# Side-chain swaps in a nanobody against phosphoenolpyruvate--glycerone phosphotransferase

The target is phosphoenolpyruvate--glycerone phosphotransferase from the Terrabacteria group, possibly a single domain of it.

Target sequence: MTVSLVIVSHSERLAHGVAELAGQMAQGEVTIAVAGGSADGSLGTSIDKVMDALQQANSPDGTLVLLDLGSAVMTTEMAIEALAPEQAERIKISSAPLVEGAVIAAVEASTGSNLDEVAQAAEGAVMVPKVRDKESE

Starting nanobody, numbered sequentially along the chain: QVQLQESGGGLVQPGGSLRLSCAASGFVSSILVMRWYRQAPGEEREFVAFIKISDGKTNYADSVKGRFTISRDNGKNTLYLQMNSLKPEDTAVYFCVAFTRMLDMSWGQGTQVTVSS

This is the structural model for those sequences.
Amino acid sequence: MTVSLVIVSHSERLAHGVAELAGQMAQGEVTIAVAGGSADGSLGTSIDKVMDALQQANSPDGTLVLLDLGSAVMTTEMAIEALAPEQAERIKISSAPLVEGAVIAAVEASTGSNLDEVAQAAEGAVMVPKVRDKESE
Amino acid sequence: QVQLQESGGGLVQPGGSLRLSCAASGFVSSILVMRWYRQAPGEEREFVAFIKISDGKTNYADSVKGRFTISRDNGKNTLYLQMNSLKPEDTAVYFCVAFTRMLDMSWGQGTQVTVSS
């Protein structure tokens, strides 16, 4: 078993797209579940979808949750609160950027790192620039 | 930026062995994980093996477990794939891949392995 990931997004399509990218980087070695959109698939979040994703991704090694926007935090916290305390204790919500965080978390988890290590790796994504500044050479 | 160059492919009979090499250059200190992938004609690219740079942990696709060994030379930034007991279904182009802390994936150009009786 490895640390698992849950992608929570206001957009169902965005959640699946991030899971696809992160899953390719981990080559199917990591369970990645998604909770995207409102119950009817429109933009928003759903406690029930997040609960379902957390149950799908339940792992003795723990689960890292990545969010598209901070407004998904309350929905996620409410879903976690509804779980058994033993599972809830093994879940961390990441403040990492969604796409970069999910990719590095998936790669880190795929190599057997524990939850704290996976969470820390994901947080490090904020320090990685996408665009090289020519003046800083 | 990391550059990768594979070598060691060729034609071999079933049951034979080959050792692939992947030389890494450039910003090699940024590499977190190295992997081998392969792609047969008309097929999707498939995972073969990985090695985690920080602790040397490895894993393999089920189809190659017990026959293939991934390793690296600590001093030379070279990744190896020892392939034993080769089968016709191992015929593919083999790619070396590096994932870096910059969240980049760098791919080599590939090396052809052909297993034919």

All structures and outcomes here come from computation, and none has been measured.

## Step 1: R35G+F99I

The binder loses the side chain of R35 in CDR1 and trades the ring of F99 in CDR3 for isoleucine. The starting design cannot be placed reliably on the target, so neither residue has known contacts. Predicted affinity falls. The variant's placement is also uncertain, leaving the loss unexplained, and the start remains the working design.

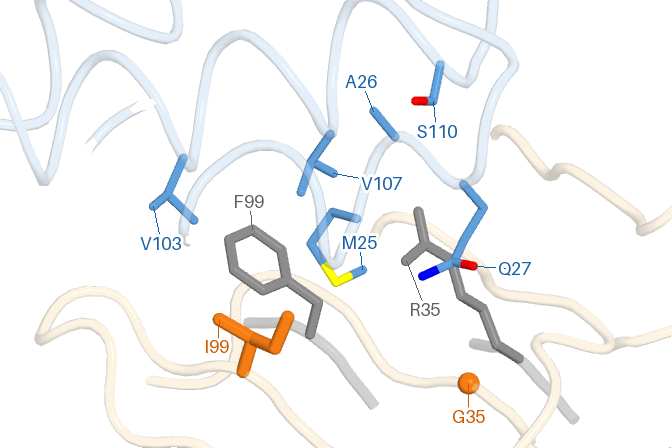
R35G+F99I near target M25, V103, V107 and S110, with old side chains gray, new ones orange and target residues blue. In every panel, a dashed line is a polar contact in that particular model; the text goes by what most predictions agree on, which may be fewer bonds.

## Step 2: K52S

Binder K52 in CDR2, whose partners cannot be assigned, becomes a short, neutral serine. This variant is predicted to bind worse and is dropped. There is no dependable structure to show why.

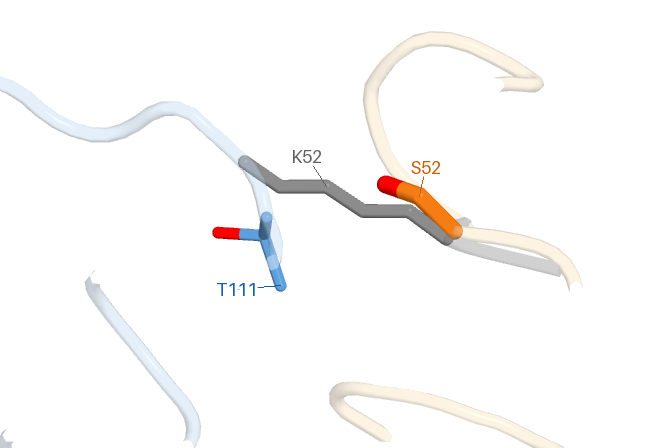
K52S beside target T111, with the old binder overlaid on the new pose.

## Step 3: M102W

Tryptophan replaces binder M102 in CDR3, again with no trustworthy contacts beforehand. Predicted affinity rises. The nanobody now takes a well-defined position, with W102 against target P129 and R132. A broad indole plausibly suits this loop because it can cover both a proline ring and the long side chain of an arginine. M102W enters the working design.

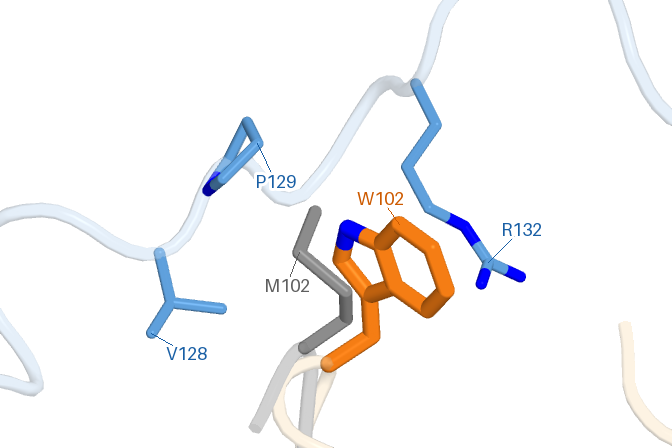
M102W with target V128, P129 and R132.

## Step 4: W102R+M105E

Charges replace two binder residues: W102, which rests on target P129 and R132, and M105, which lies against target M25 and Q27. The result is a large predicted loss, and both swaps are discarded. The complex is no longer well defined. Arginine may be repelled by target R132, and glutamate may sit poorly against nonpolar target M25, but the effects cannot be separated.

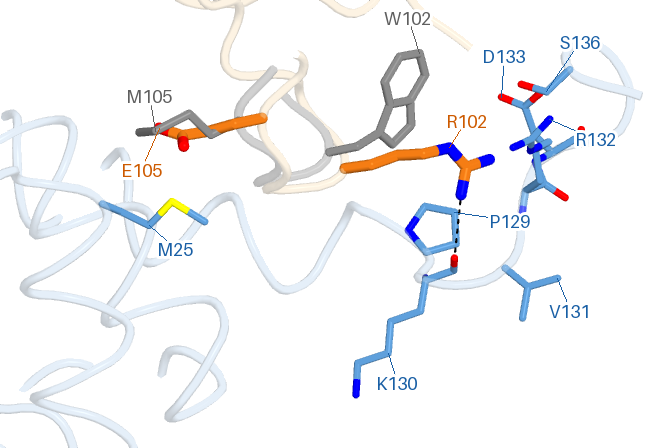
W102R+M105E with target M25 and the stretch from P129 to D133.

## Step 5: K57Y+W102Q

Binder K57 in CDR2, hydrogen-bonded to the backbone of target T111 and G112, becomes tyrosine, while glutamine replaces W102 over target P129 and R132. Predicted affinity falls sharply, so the working design stands. No reliable binding position remains. Loss of the indole's surface is a likely contributor, though the lysine's bonds may matter too.

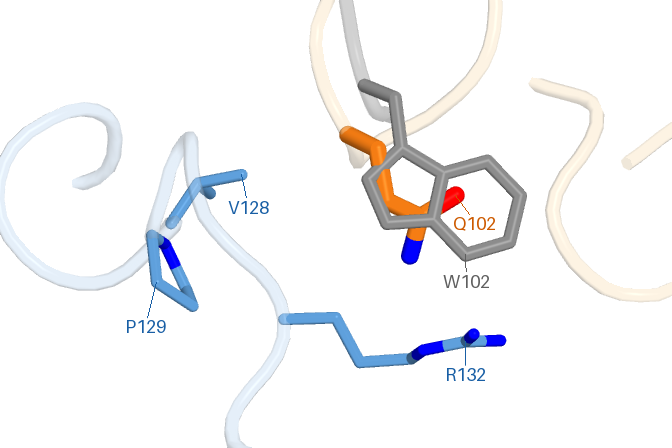
W102Q beside target V128, P129 and R132.

## Step 6: F99Y+W102S

Binder F99, lying on target V103 and V107, gains a hydroxyl, and W102, on target P129 and R132, shrinks to serine. The pair is predicted to bind far worse and is not kept. Again the model cannot settle on a placement. Serine is probably too small to cover the loop, and a hydroxyl may be costly beside valine side chains that offer it no hydrogen bond.

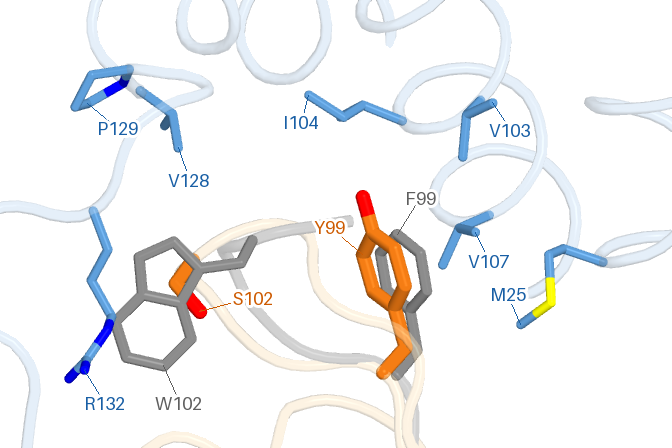
F99Y+W102S with target V103, V107, P129 and R132.

## Step 7: K57R+D104E

Both swaps keep the charge and lengthen the side chain. Binder K57 bonds to the backbone of target T111 and G112, and binder D104 forms a salt bridge with target R132. Together they give a predicted gain and join the working design.

R57 keeps the bond to the target T111 backbone and exchanges G112 for S113 as a partner, while E104 preserves the salt bridge. Extra reach may improve the geometry at either site.

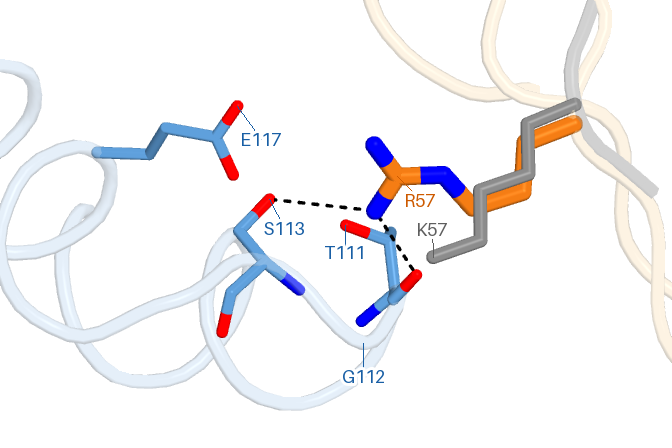
K57R with target T111, G112, S113 and E117.

## Step 8: V33L

Binder V33 in CDR1, which touches target T111, grows by one carbon to leucine. Predicted affinity is essentially unchanged, and the working design keeps valine. L33 meets the same threonine and finds no new partner, which suggests that the extra bulk is tolerated but adds little.

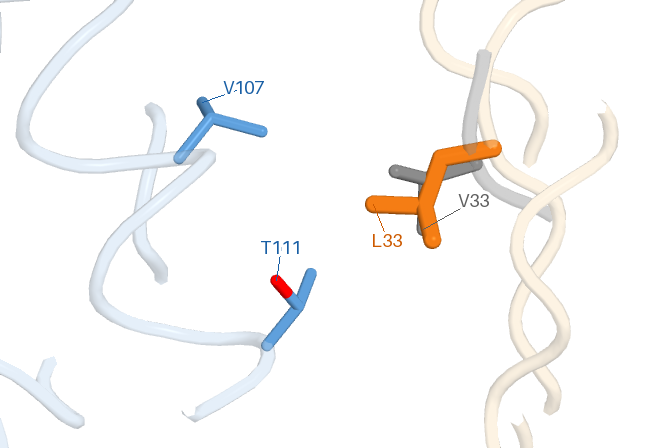
V33L next to target V107 and T111.

## Step 9: F27L+R57T+R101K+E104Q

Binder F27 only grazes target S136 and E137, as R101 does target V128. Binder R57 hydrogen-bonds to target S113 and the T111 backbone, and E104 pairs with target R132. Swapping all four brings a large predicted loss, and the set is rejected.

T57 and Q104 make no lasting contact, while L27 brushes target R132 and K101 brushes target V128. The missing hydrogen bonds and salt bridge are the likeliest cause, since threonine is much shorter than arginine and glutamine carries no charge.

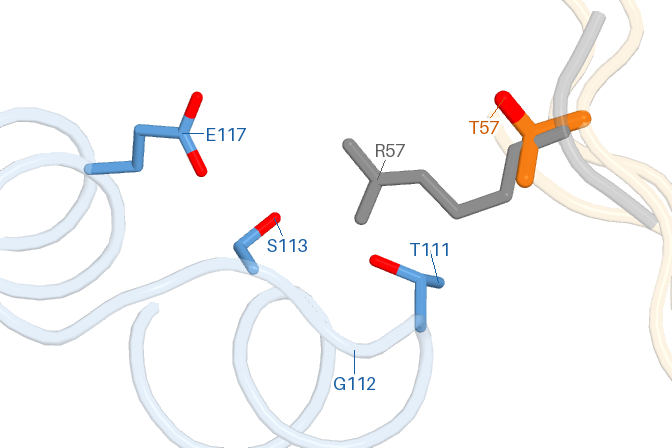
R57T with target T111, G112, S113 and E117.

## Step 10: R35F+R101T

Two binder arginines are replaced: R35, which hydrogen-bonds to target S110 and the M25 backbone, and R101, at the edge of target V128. Predicted affinity falls, and neither swap is carried forward. F35 finds no stable partner, whereas T101 is as marginal as its predecessor. This points tentatively to position 35, where a phenyl ring cannot replace arginine's hydrogen-bond donors.

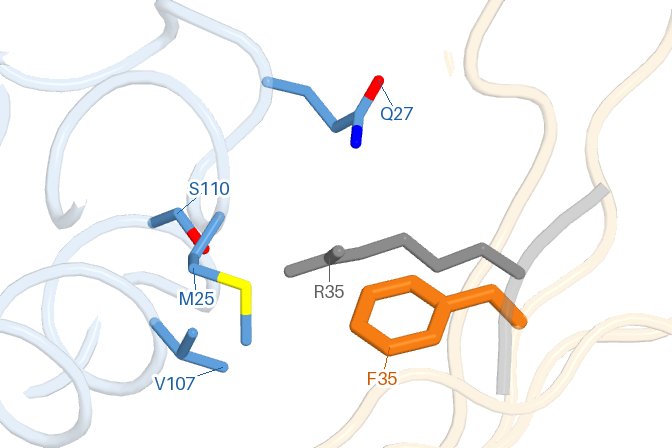
R35F among target M25, Q27, V107 and S110.

## Step 11: R101S+M105L

Binder R101, skimming target V128, becomes serine, and M105, against target M25, becomes leucine. The variant is predicted to bind better and becomes the working design.

S101 and L105 keep those same contacts, and binder R35 loses its bond to the target M25 backbone, so the contacts do not explain the gain. Leucine may offer a less flexible hydrophobic surface, or removing a little-used positive charge may help near the loop carrying target R132.

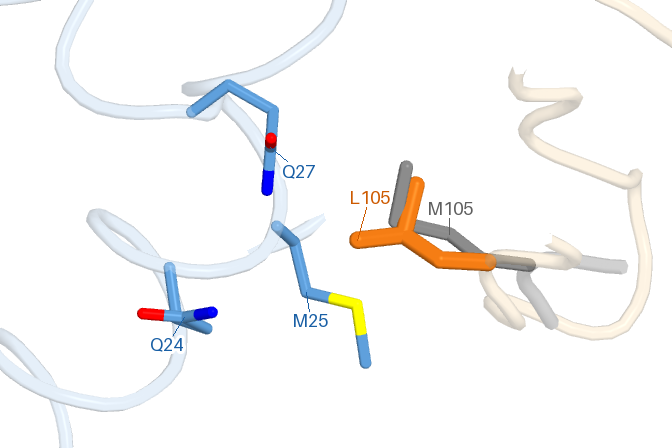
M105L with target Q24, M25 and Q27.

## Step 12: L32Q+V33L+I53L+T58I

Of these binder residues in CDR1 and CDR2, only V33 consistently touches the target, at T111. Predicted affinity rises, and all four swaps pass into the working design.

L33 still rests on target T111, and Q32, L53 and I58 form no regular contacts. Because V33L alone is neutral in step 8, the gain may come from the other swaps or the combination, perhaps through loop shape. The contacts offer no explanation.

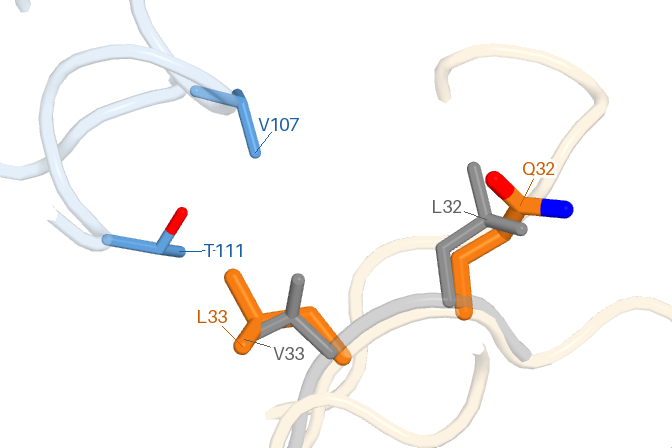
L32Q+V33L with target V107 and T111.

## Step 13: F99L+L105I

Binder F99 covers target V103 and V107, and L105 now lies against target M25 and Q27. Both positions stay hydrophobic. Predicted affinity falls steeply, and the pair is set aside.

L99 touches target M25 and V107 but misses V103, and I105 shifts to target Q24 and M25. Binder L33 and R35 also pick up contacts with target M25, including a backbone hydrogen bond from R35. Meanwhile binder Y37 and W107 lose target Q27, and K52 loses its bond to target S113. The altered shapes seem to reseat the nanobody, with the new contacts failing to make up for the old.

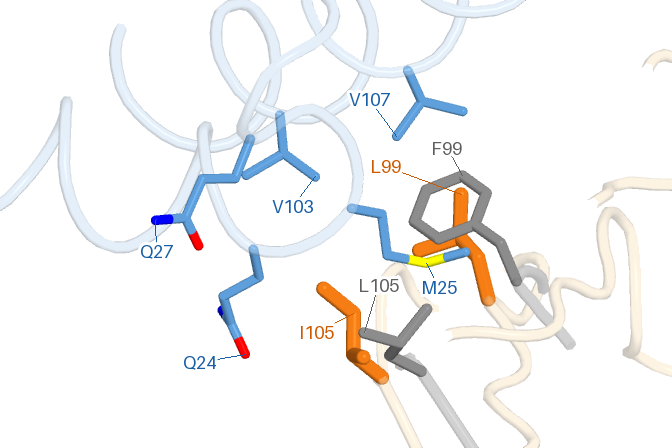
F99L+L105I with target Q24, M25, Q27, V103 and V107.

## Step 14: K52I+R57K+S101G+E104K

Binder K52 forms a salt bridge with target E108, leans on T111 and hydrogen-bonds to S113. Binder R57 bonds to target T111 and S113, S101 grazes target V128, and E104 pairs with target R132. The four swaps produce a large predicted loss and are abandoned.

The variant has no dependable placement. Electrostatics offers a likely reason: isoleucine cannot pair with target E108, and K104 would face target R132 with a like charge.

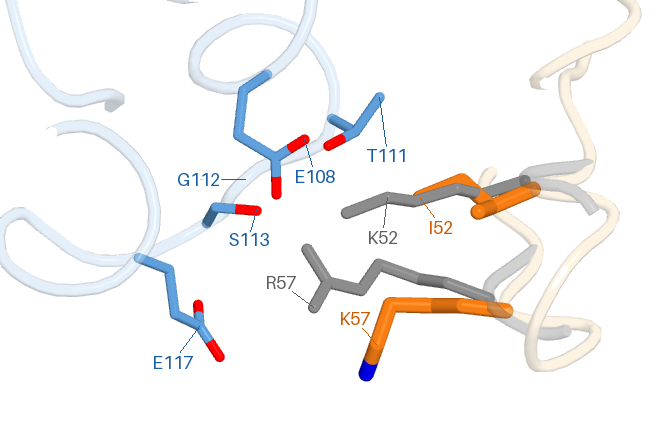
K52I+R57K near target E108, T111 and S113, with the variant overlaid on the earlier design's pose.

## Step 15: F50H+K52S

In CDR2, binder F50 rests on target T111, and K52 engages target E108, T111 and S113. With histidine and serine in their places, the nanobody is predicted to bind far worse, so the working design holds. H50 still meets target T111, but S52 keeps none of lysine's contacts. Their loss probably dominates, although the more polar ring at position 50 may contribute.

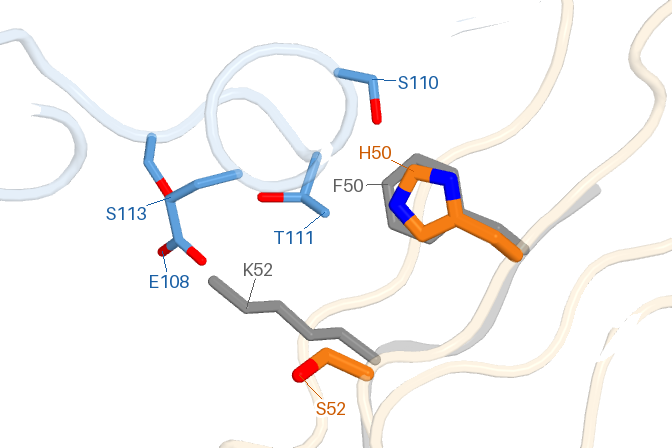
F50H+K52S with target E108, S110, T111 and S113.

## Step 16: R35T+F50I+W102A+L103T

Four binder side chains shrink. R35 now bonds to target S110 and the A26 backbone, F50 touches target T111, W102 covers target P129 and R132, and L103 sits among target E100, I104 and V128. Predicted affinity falls by a wide margin, and nothing is retained. The model yields no clear complex, plausibly because hydrogen bonds and nonpolar surface disappear at several sites at once.

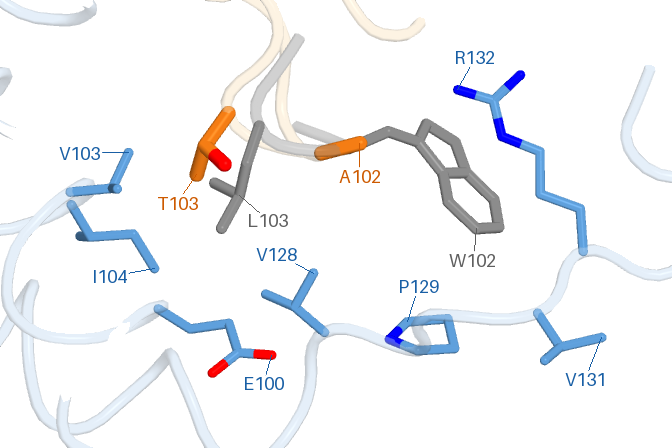
W102A+L103T near target E100, I104, V128, P129 and R132, with the variant superimposed on the earlier design's pose.

## Step 17: F27I+L33F+F50I+K52Y

Binder F27 lies against target S136. Binder L33, F50 and K52 all touch target T111, with K52 also bonding to target E108 and S113. A large predicted loss follows, leaving the working design as it is. The new contacts cannot be assigned with confidence. Tyrosine cannot supply lysine's salt bridge, and two new rings may crowd target T111, but no single swap can be blamed.

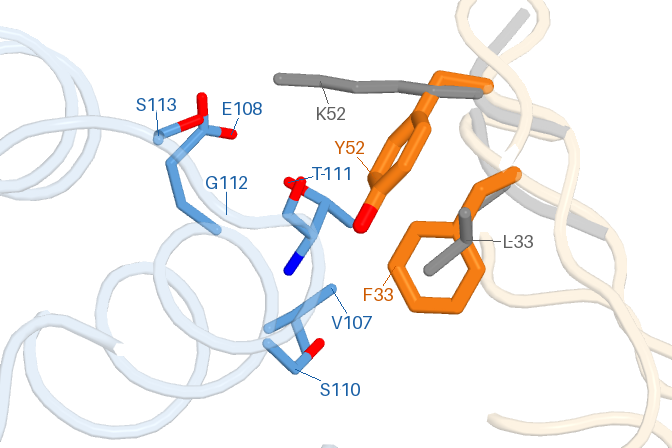
L33F+K52Y near target V107, E108, T111 and S113, with the variant placed on the earlier design's pose.

## The final design

The best design is the one from step 12, which carries L32Q+V33L+I53L+K57R+T58I+R101S+M102W+D104E+M105L. It is predicted to bind far better than the start, and its interface is modelled with confidence.

Final sequence: QVQLQESGGGLVQPGGSLRLSCAASGFVSSIQLMRWYRQAPGEEREFVAFIKLSDGRINYADSVKGRFTISRDNGKNTLYLQMNSLKPEDTAVYFCVAFTSWLELSWGQGTQVTVSS

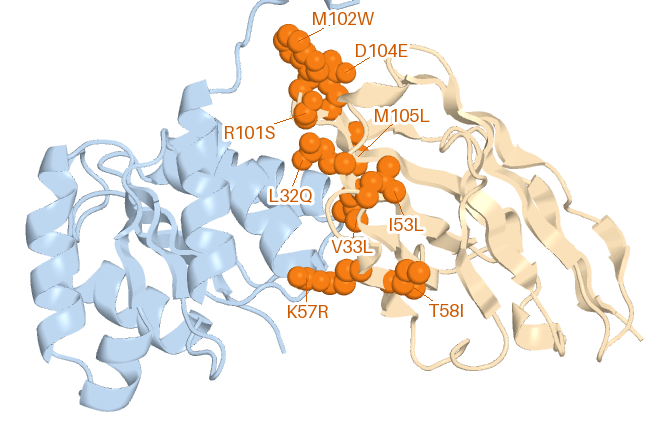
The final complex, with the target pale blue, the binder pale orange and side chains that differ from the start as orange spheres.

## What the predictions favor

The predictions favor a largely hydrophobic CDR3 on the binder. W102, over target P129 and R132, comes from the only swap that gives a predicted gain when tested alone, and every variant replacing it fares far worse, though always alongside other swaps. Binder F99 supplies a ring for target V103 and V107, L103 an aliphatic chain for target E100, I104 and V128, and L105 another for target M25 and Q27.

Around this patch, long charged side chains are favored. Binder K52 pairs with target E108, and E104 with target R132. Binder R57 donates hydrogen bonds to target T111 and S113, and R35 to target A26 and S110. Binder F50 and L33 flank target T111, with valine doing about as well at position 33 when compared directly. Binder F27 touches target S136, and framework residues Y37, R45 and W107, never swapped, gather around target Q27. Binder position 101 appears not to need a long side chain.

Judging from combined swaps, the predictions argue against shortening the charged residues that bond to the target, removing or reversing their charges, and putting small or polar residues into the hydrophobic patch. They also favor preserving that patch's shape, since even the chemically mild F99L+L105I brings a large predicted loss.